# Shaping a minibinder against pre-mRNA-splicing factor 38

The target was pre-mRNA-splicing factor 38 from Emiliania huxleyi.

Target sequence: MNLNSMLIENIRSHDYFKGLGELSTFEEVVDQIYYDCTYITPWRPGTHKAQRAAGMCSGLRGVSNAGVPSTAYMLLFKLYTLQLTRNQILRLVTHKDSPYIRAIGLLYLRYVCEPKELWGWYEPYVSDPEMWSQLGEGGERSTLGSFVRRLCTELEWYDTMLPRLPVPVARDIEKKLAE

Starting minibinder: QRRAANDAFFALTEEEREALKEMQAAGPDEEPFPLYGFTEEEQRIVLELLRRDLRRELARRAQ

Modelled complex:
Amino acid sequence: MNLNSMLIENIRSHDYFKGLGELSTFEEVVDQIYYDCTYITPWRPGTHKAQRAAGMCSGLRGVSNAGVPSTAYMLLFKLYTLQLTRNQILRLVTHKDSPYIRAIGLLYLRYVCEPKELWGWYEPYVSDPEMWSQLGEGGERSTLGSFVRRLCTELEWYDTMLPRLPVPVARDIEKKLAE
Amino acid sequence: QRRAANDAFFALTEEEREALKEMQAAGPDEEPFPLYGFTEEEQRIVLELLRRDLRRELARRAQ
């Protein structure tokens, strides 16, 4: 999943994630996303340093503070533990009540989907005009479609790395995005 | 392959699989979506947590 092992370990040890063990059903987790998710980043903003502000050349020190996982990624990891079916993933990405639910469904796919199948899942949403704030209140508003386009083309993802796409697949997706 | 990535889920007991399907509200013929992009270690962690959640759910339902 290319999530760094630090993020996974911090998720597993966080009290919020431990409390998610009380949720028994897919529907309860979806409800929790509806109520609790207001932004979509791996780390809670301001809790993990991707780059030192002091400009020190020893930036390869790598060790920032452990950081706090976002609520969104703790819920995403809970969904992986439920081992969603294709129909449940469809229910996430087509969910009508929250762009954050749909965004989590799209992220779910990005980490686990076989690369050849990714475009088939993403194509319906690459021009989705729904406005939302990916970084939450106070952040820049943009379309869900732009979020999907970024998932297709970027590898660096908010101080983490998305799974690499094989070159033939990445090139094919770039062509389709340019249509 | 896709089936190889799911081998650990097929190691669940029948009782665990039934509880998982209820937690998902899944139909009888639905299969888990493969964790294709996960490493073996990540899959092991996920299954460990899943079994813990399933045992908690099964215990709660047995009361």

Every structure and binding effect described here was predicted by computation, not measured.

## Helix 2 and the loop that follows it

The first round tried M23->Q in the binder's helix 2, where the methionine rested against target S24 and shared a backbone hydrogen bond with target F26. The replacement was predicted to be harmless but no help, so the starting design stayed. Glutamine still touched S24, while the F26 bond disappeared, suggesting that this bond was dispensable.

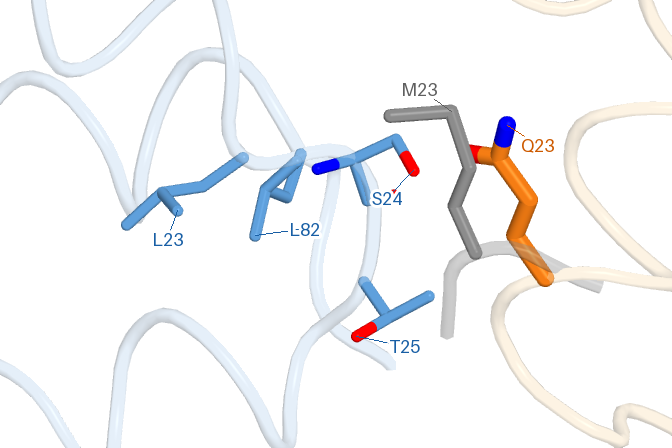
M23->Q near target L23, S24, T25 and L82, with the old side chain gray, the new one orange and target residues blue. The close-ups each come from a single predicted structure, whose polar contacts are dashed; the text counts only contacts that most of the models share.

Round 2 made Y36->G in the binder's loop. The tyrosine lay against target C113, E114 and P115, its backbone hydrogen-bonded to that of target V112. Predicted binding hardly moved, and the replacement was not kept. Glycine only grazed V112, so the tyrosine's contacts had probably been worth less than they looked.

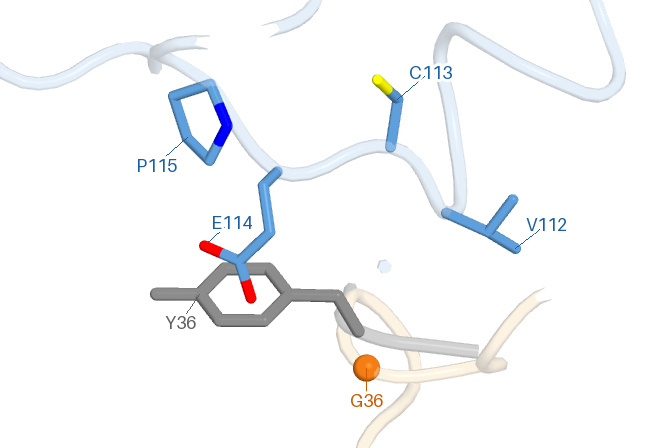
Y36->G beside target V112, C113, E114 and P115.

Round 3 made Y36->W, replacing the same tyrosine along target V112 to P115. This was predicted to strengthen binding, and it became the best design so far. Tryptophan kept the V112 backbone bond and lay against E114 and P115, though no longer C113. Elsewhere, binder E42 gained a hydrogen bond to the backbone of target N2, and binder E30 let go of target N87. The broader ring may cover the proline better than tyrosine did, but the contacts alone did not explain the gain.

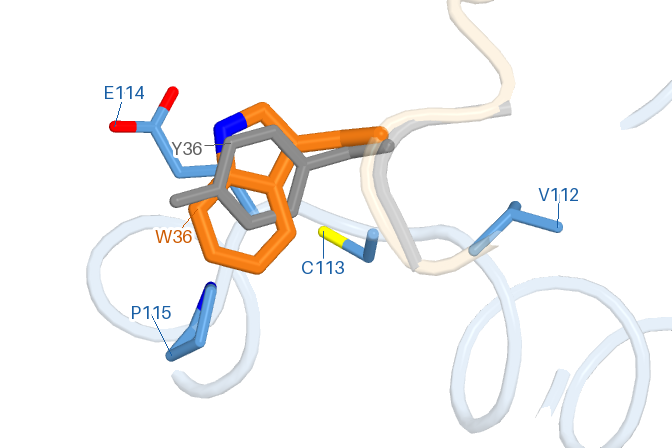
Y36->W beside target V112, C113, E114 and P115.

## Helix 3 and the middle of the loop

Round 4 tested R52->Q in the binder's helix 3, where the arginine had no lasting partner on the target. The replacement was predicted to neither boost nor diminish binding and was dropped. Glutamine found no partner either, so the charge here probably mattered little.

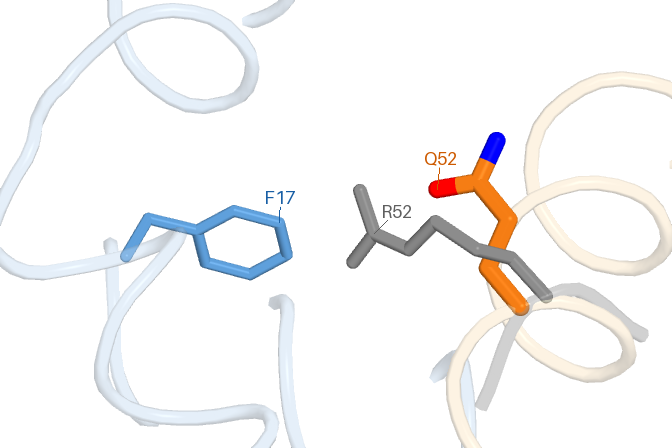
R52->Q, shown with target F17.

Round 5 combined G27->E/F33->I/E42->Q/L49->Y. Binder G27 had no regular contact, while F33 bonded to the backbone of target L84 and nestled among target R86, I89, L109, V112, C113 and W121. Binder E42 hydrogen-bonded to the backbone of target M1 and N2, and L49 met target F17, F77 and T81. Together, the replacements were predicted to leave binding about the same, and none was kept.

I33 retained only target L84, R86 and I89. Q42 bonded to target N2 and L3, Y49 gained a hydrogen bond to target R12 while leaving F77, and E27 stayed free. Gains and losses may have cancelled, or each may have been small.

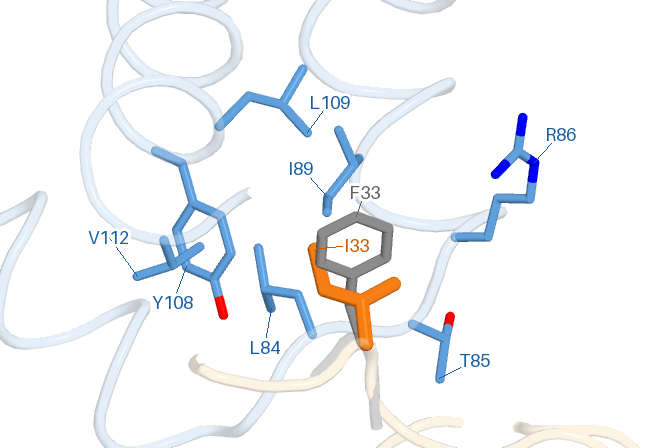
F33->I among target L84, R86, I89, L109 and V112.

Round 6 combined Q24->E/F33->I/E42->D/R56->I. Binder Q24 hydrogen-bonded to the backbone of target L82 and Q83 and also engaged Q88. Binder F33 occupied its pocket by target I89, while E42 held the backbone of target M1 and N2, and R56 that of target G21. This set was predicted to destabilize the complex severely and was discarded.

E24, D42 and I56 all lost their predecessors' hydrogen bonds. Glutamate's charge may sit badly near backbone oxygens, aspartate may be too short to reach, and isoleucine has no polar tip. I33 sat much as it had in round 5, which cast suspicion on the other three without singling one out.

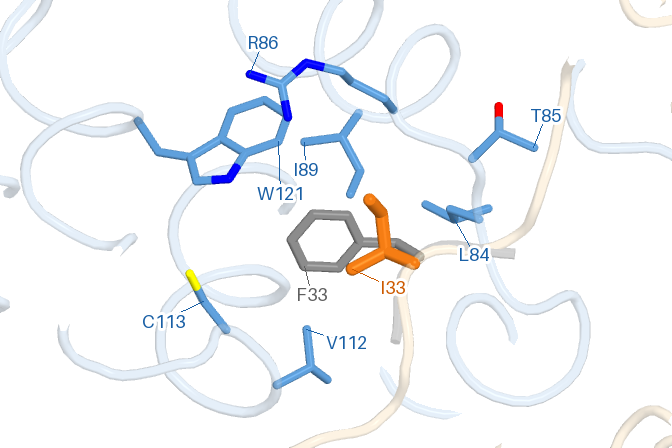
F33->I with target L84, T85, R86, I89 and W121.

Round 7 made L35->Q, at a binder leucine that leaned on target V112. Predicted stability was essentially unchanged, and leucine stayed. Glutamine still reached V112 and added a hydrogen bond to the backbone of target Y80. Such a bond may only repay the cost of taking an amide out of water.

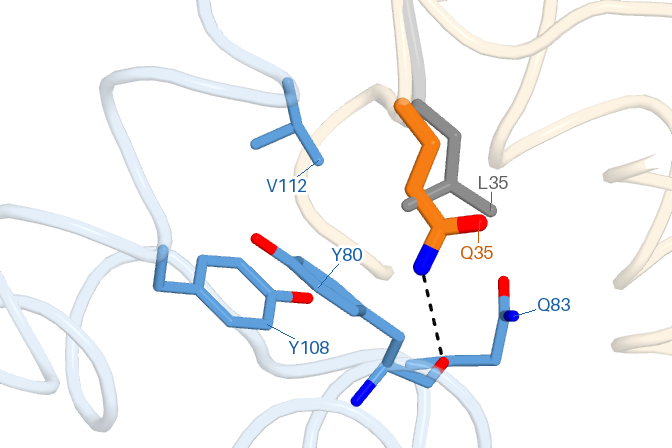
L35->Q near target Y80, Q83, Y108 and V112.

In round 8, E31->V replaced a binder glutamate that merely skimmed target T85 and R86. It was predicted to be neutral and was not adopted. Valine was just as peripheral, probably too far out for its chemistry to count for much.

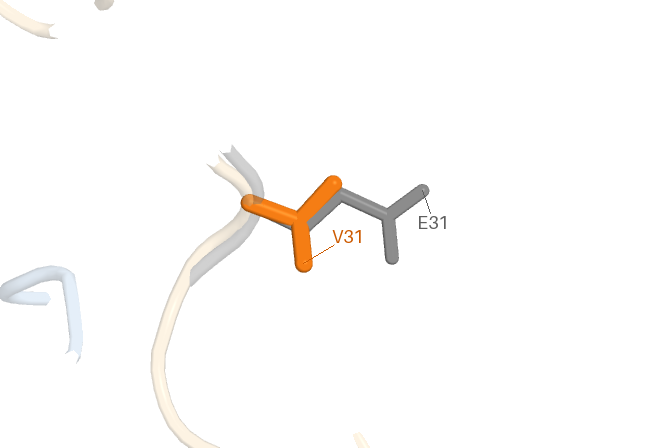
E31->V, with no target residue near enough to be drawn.

Round 9 brought together A8->P/E31->V/F33->I/L49->Y. Binder A8 brushed target Q83, and E31 lay at the fringe of target T85 and R86. Binder F33 filled the pocket around target I89, and L49 covered target F17, F77 and T81. The combination was predicted to stabilize the complex, and all four replacements joined W36 in the best design so far.

Y49 kept the leucine's partners and added target R12, with a hydrogen bond. Tyrosine plausibly suits this spot, offering a ring to the phenylalanines and a hydroxyl to the arginine. I33 again held target L84, R86 and I89, while P8 and V31 remained marginal. No single replacement could be credited, since V31 alone had been neutral, as had I33 and Y49 in different company.

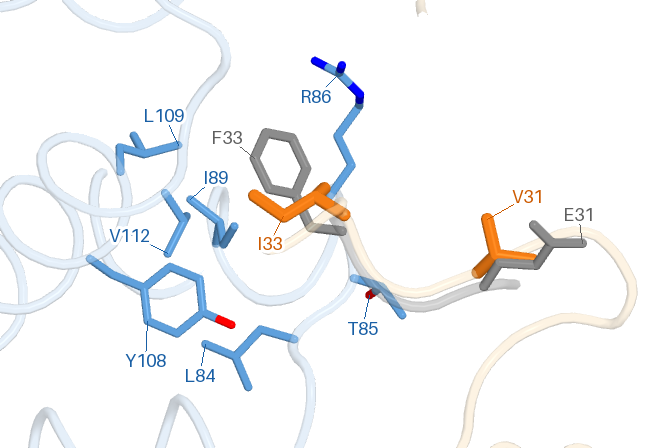
F33->I and E31->V, shown with target L84, T85, R86 and I89.

## Around target Q83 and the interface edges

Round 10 tried L20->H, where the binder's leucine now made only glancing contact with target L82 and Q83. The change was predicted to be harmless, without benefit, and was left out. Histidine hydrogen-bonded to the backbone of both residues, perhaps just replacing bonds that water would otherwise make.

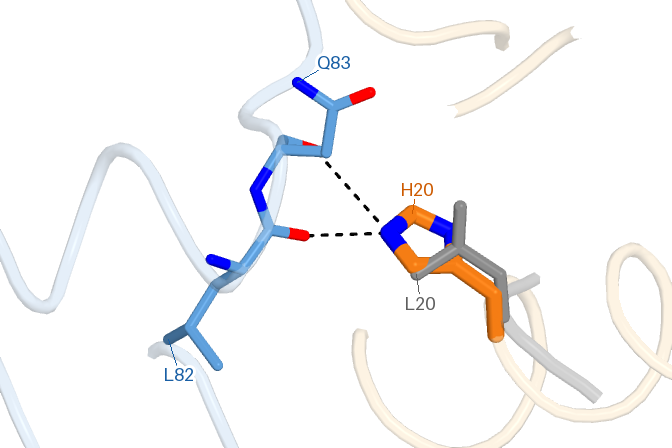
L20->H next to target L82 and Q83.

Round 11 revisited L35->Q in the updated binder, whose leucine still rested on target V112. Again predicted binding held level, and leucine remained. Glutamine kept V112 and this time bonded to target Q83 and Y108, while binder F38 slipped off target Y80. The switch of partners suggested that the amide had no strongly preferred home.

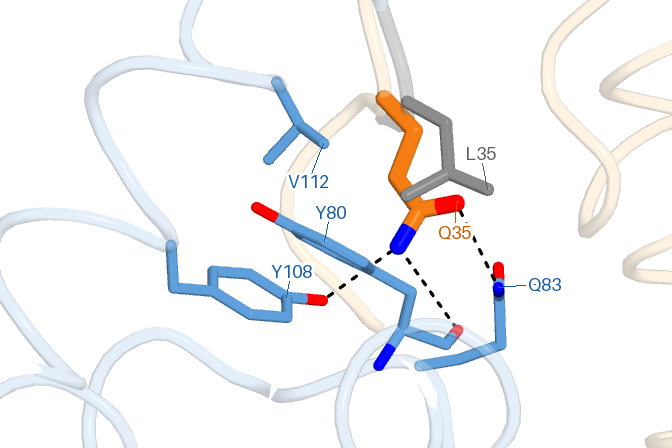
L35->Q among target Y80, Q83, Y108 and V112.

Round 12 made Q1->G at the binder's N-terminus, where glutamine touched target E117. No appreciable effect on binding was predicted, so glutamine stayed. Glycine scarcely reached target E114 or E117, but a contact at a presumably mobile chain end may have been cheap to lose.

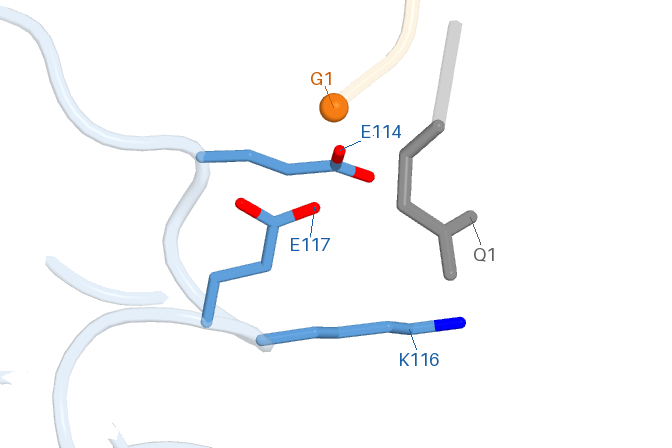
Q1->G near target E114, K116 and E117.

## The target's N-terminus and the surface near its T85

Round 13 combined E30->V/V31->D/F38->W/I45->N. Binder E30 hydrogen-bonded to target N87, and V31 hovered near target T85 and R86. Binder F38 sat against target Y80, Y111 and V112, and I45 against target R12 and F77. The set was predicted to weaken binding and was rejected.

V30 touched target T85 but lost the N87 bond, and D31 stayed peripheral. W38 reached target N2 and L3 and bonded to the Y111 backbone, while binder G37 lost its backbone bond to target M1. N45 left target F77 and nearly lost R12. Putting a polar amide by that aromatic surface was a plausible cause, though the bulkier W38 or the lost N87 bond could also have contributed.

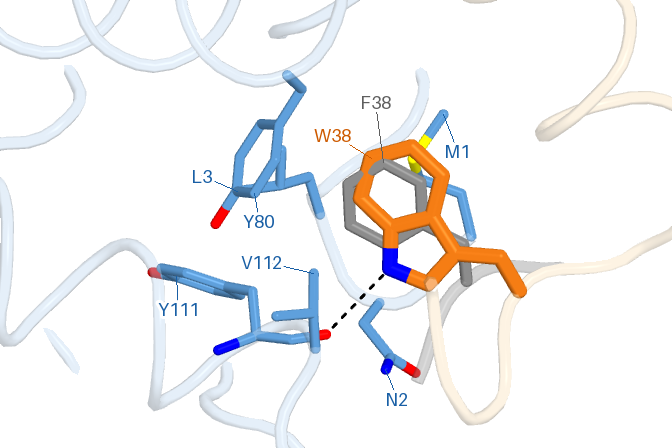
F38->W among target M1, N2, L3, Y80, Y111 and V112.

Round 14 tested Q24->L, replacing the binder glutamine that bonded to the backbone of target L82 and Q83. The complex was predicted to be about as stable as before, and glutamine was retained. Leucine lay against target L82 and Q88 and kept the bond from its own backbone to Q88. Nonpolar contact apparently could stand in for the side-chain hydrogen bonds.

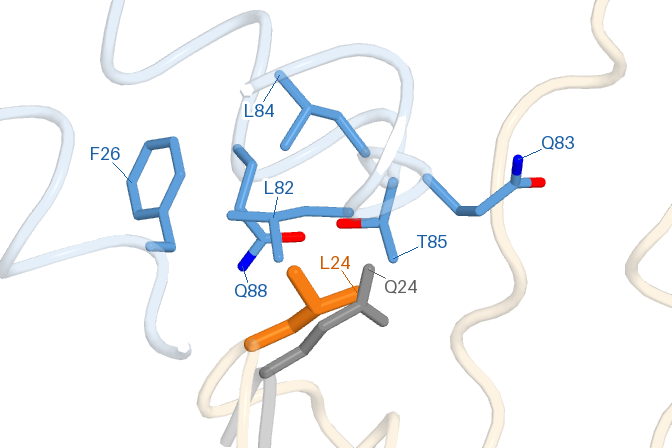
Q24->L with target F26, L82, Q83 and Q88.

Round 15 tried L20->P/L35->F/E42->Y/I45->L. Binder L20 grazed target L82 and Q83, and L35 touched target V112. Binder E42 lay against target M1 and I8, and I45 against target R12 and F77. These replacements were predicted to diminish binding greatly and were not carried forward.

The variant could not be placed reliably on the target, so there were no trustworthy contacts to explain the loss. Proline may have disrupted helix 2, or the new rings may have crowded the interface.

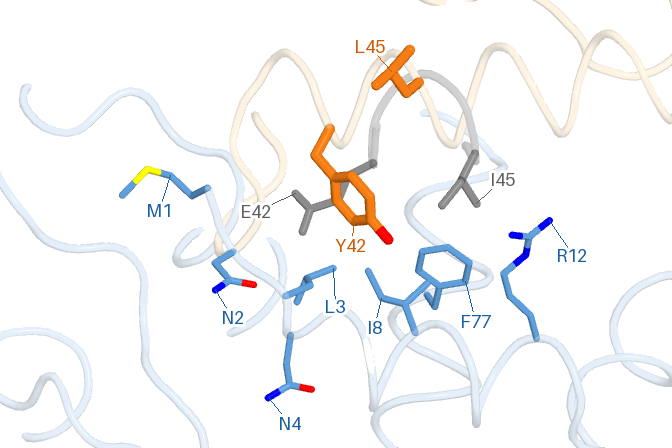
E42->Y and I45->L, with the variant overlaid on the earlier design's pose, near target M1, I8, R12 and F77.

Round 16 made Q1->E, at the binder glutamine next to target E117. It was predicted to be neither helpful nor harmful and was set aside. Glutamate made no persistent contact. As with glycine, losing E117 seemed to cost little.

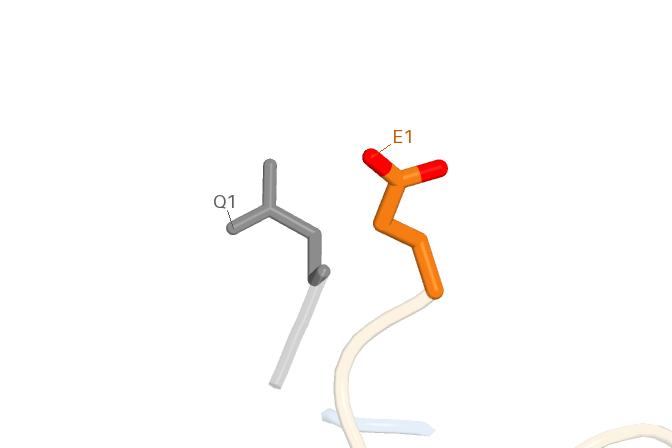
Q1->E, with the old binder overlaid on the new pose and no target residue near enough to be drawn.

Round 17 made A26->L just after the binder's helix 2, where alanine hardly reached target T85. The replacement was predicted to boost binding and was kept. Leucine settled against T85, its longer side chain probably closing a gap beside the threonine's methyl group. Nearby, binder Q24 gained contact with target T25 and lost its bond to Q88, so a local shift may also have mattered.

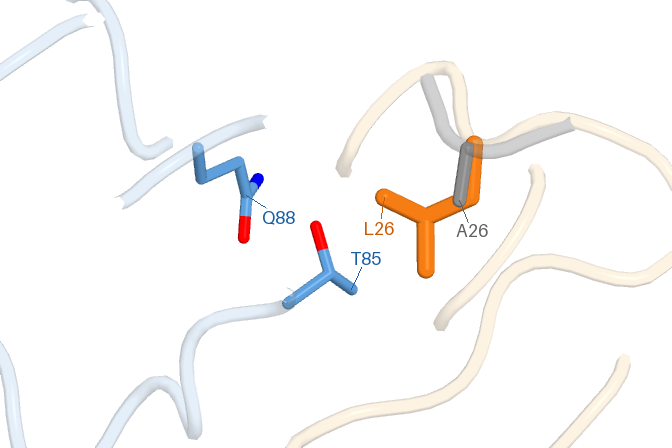
A26->L beside target T85 and Q88.

## The whole interface

The overall best design carried A8->P/A26->L/E31->V/F33->I/Y36->W/L49->Y. It was predicted to bind far more strongly than the starting design, with a confidently modelled interface.

Final minibinder: QRRAANDPFFALTEEEREALKEMQALGPDEVPIPLWGFTEEEQRIVLEYLRRDLRRELARRAQ

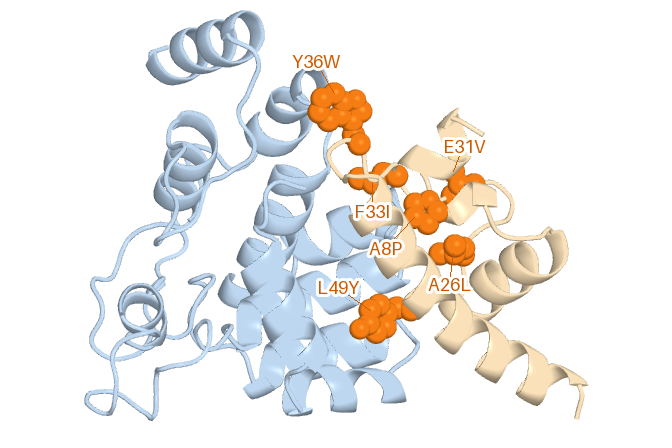
The final complex, with the target pale blue, the binder pale orange and side chains that differ from the start as orange spheres.

The predictions favored a binder loop fastened backbone to backbone, with I33, W36 and G37 bonded to target L84, V112 and M1, respectively, and F38 lying against target M1, Y80 and V112. The clearest preferences were for larger hydrophobic side chains: tryptophan at binder position 36, against target E114 and P115, and leucine at 26, against target T85. Position 33 accommodated either phenylalanine or isoleucine.

Along binder helix 3, the favored design placed nonpolar I45 against target F77 and Y49 between target F17 and R12. Charged residues flanked them: binder E42 and R56 bonded to the backbone of target M1 and G21, while binder E48 and D53 formed salt bridges with target R12 and K78. None of these positions was tested alone.

Extra hydrogen bonds from binder positions 20 and 35 brought no predicted gain, nor did single replacements at 1, 31 and 52. What to avoid was less certain, because every loss came from a combination. The predictions disfavored sets that stripped hydrogen bonds from 24, 42 and 56 together, made 45 polar while enlarging 38, or put proline in helix 2 alongside new rings at 35 and 42.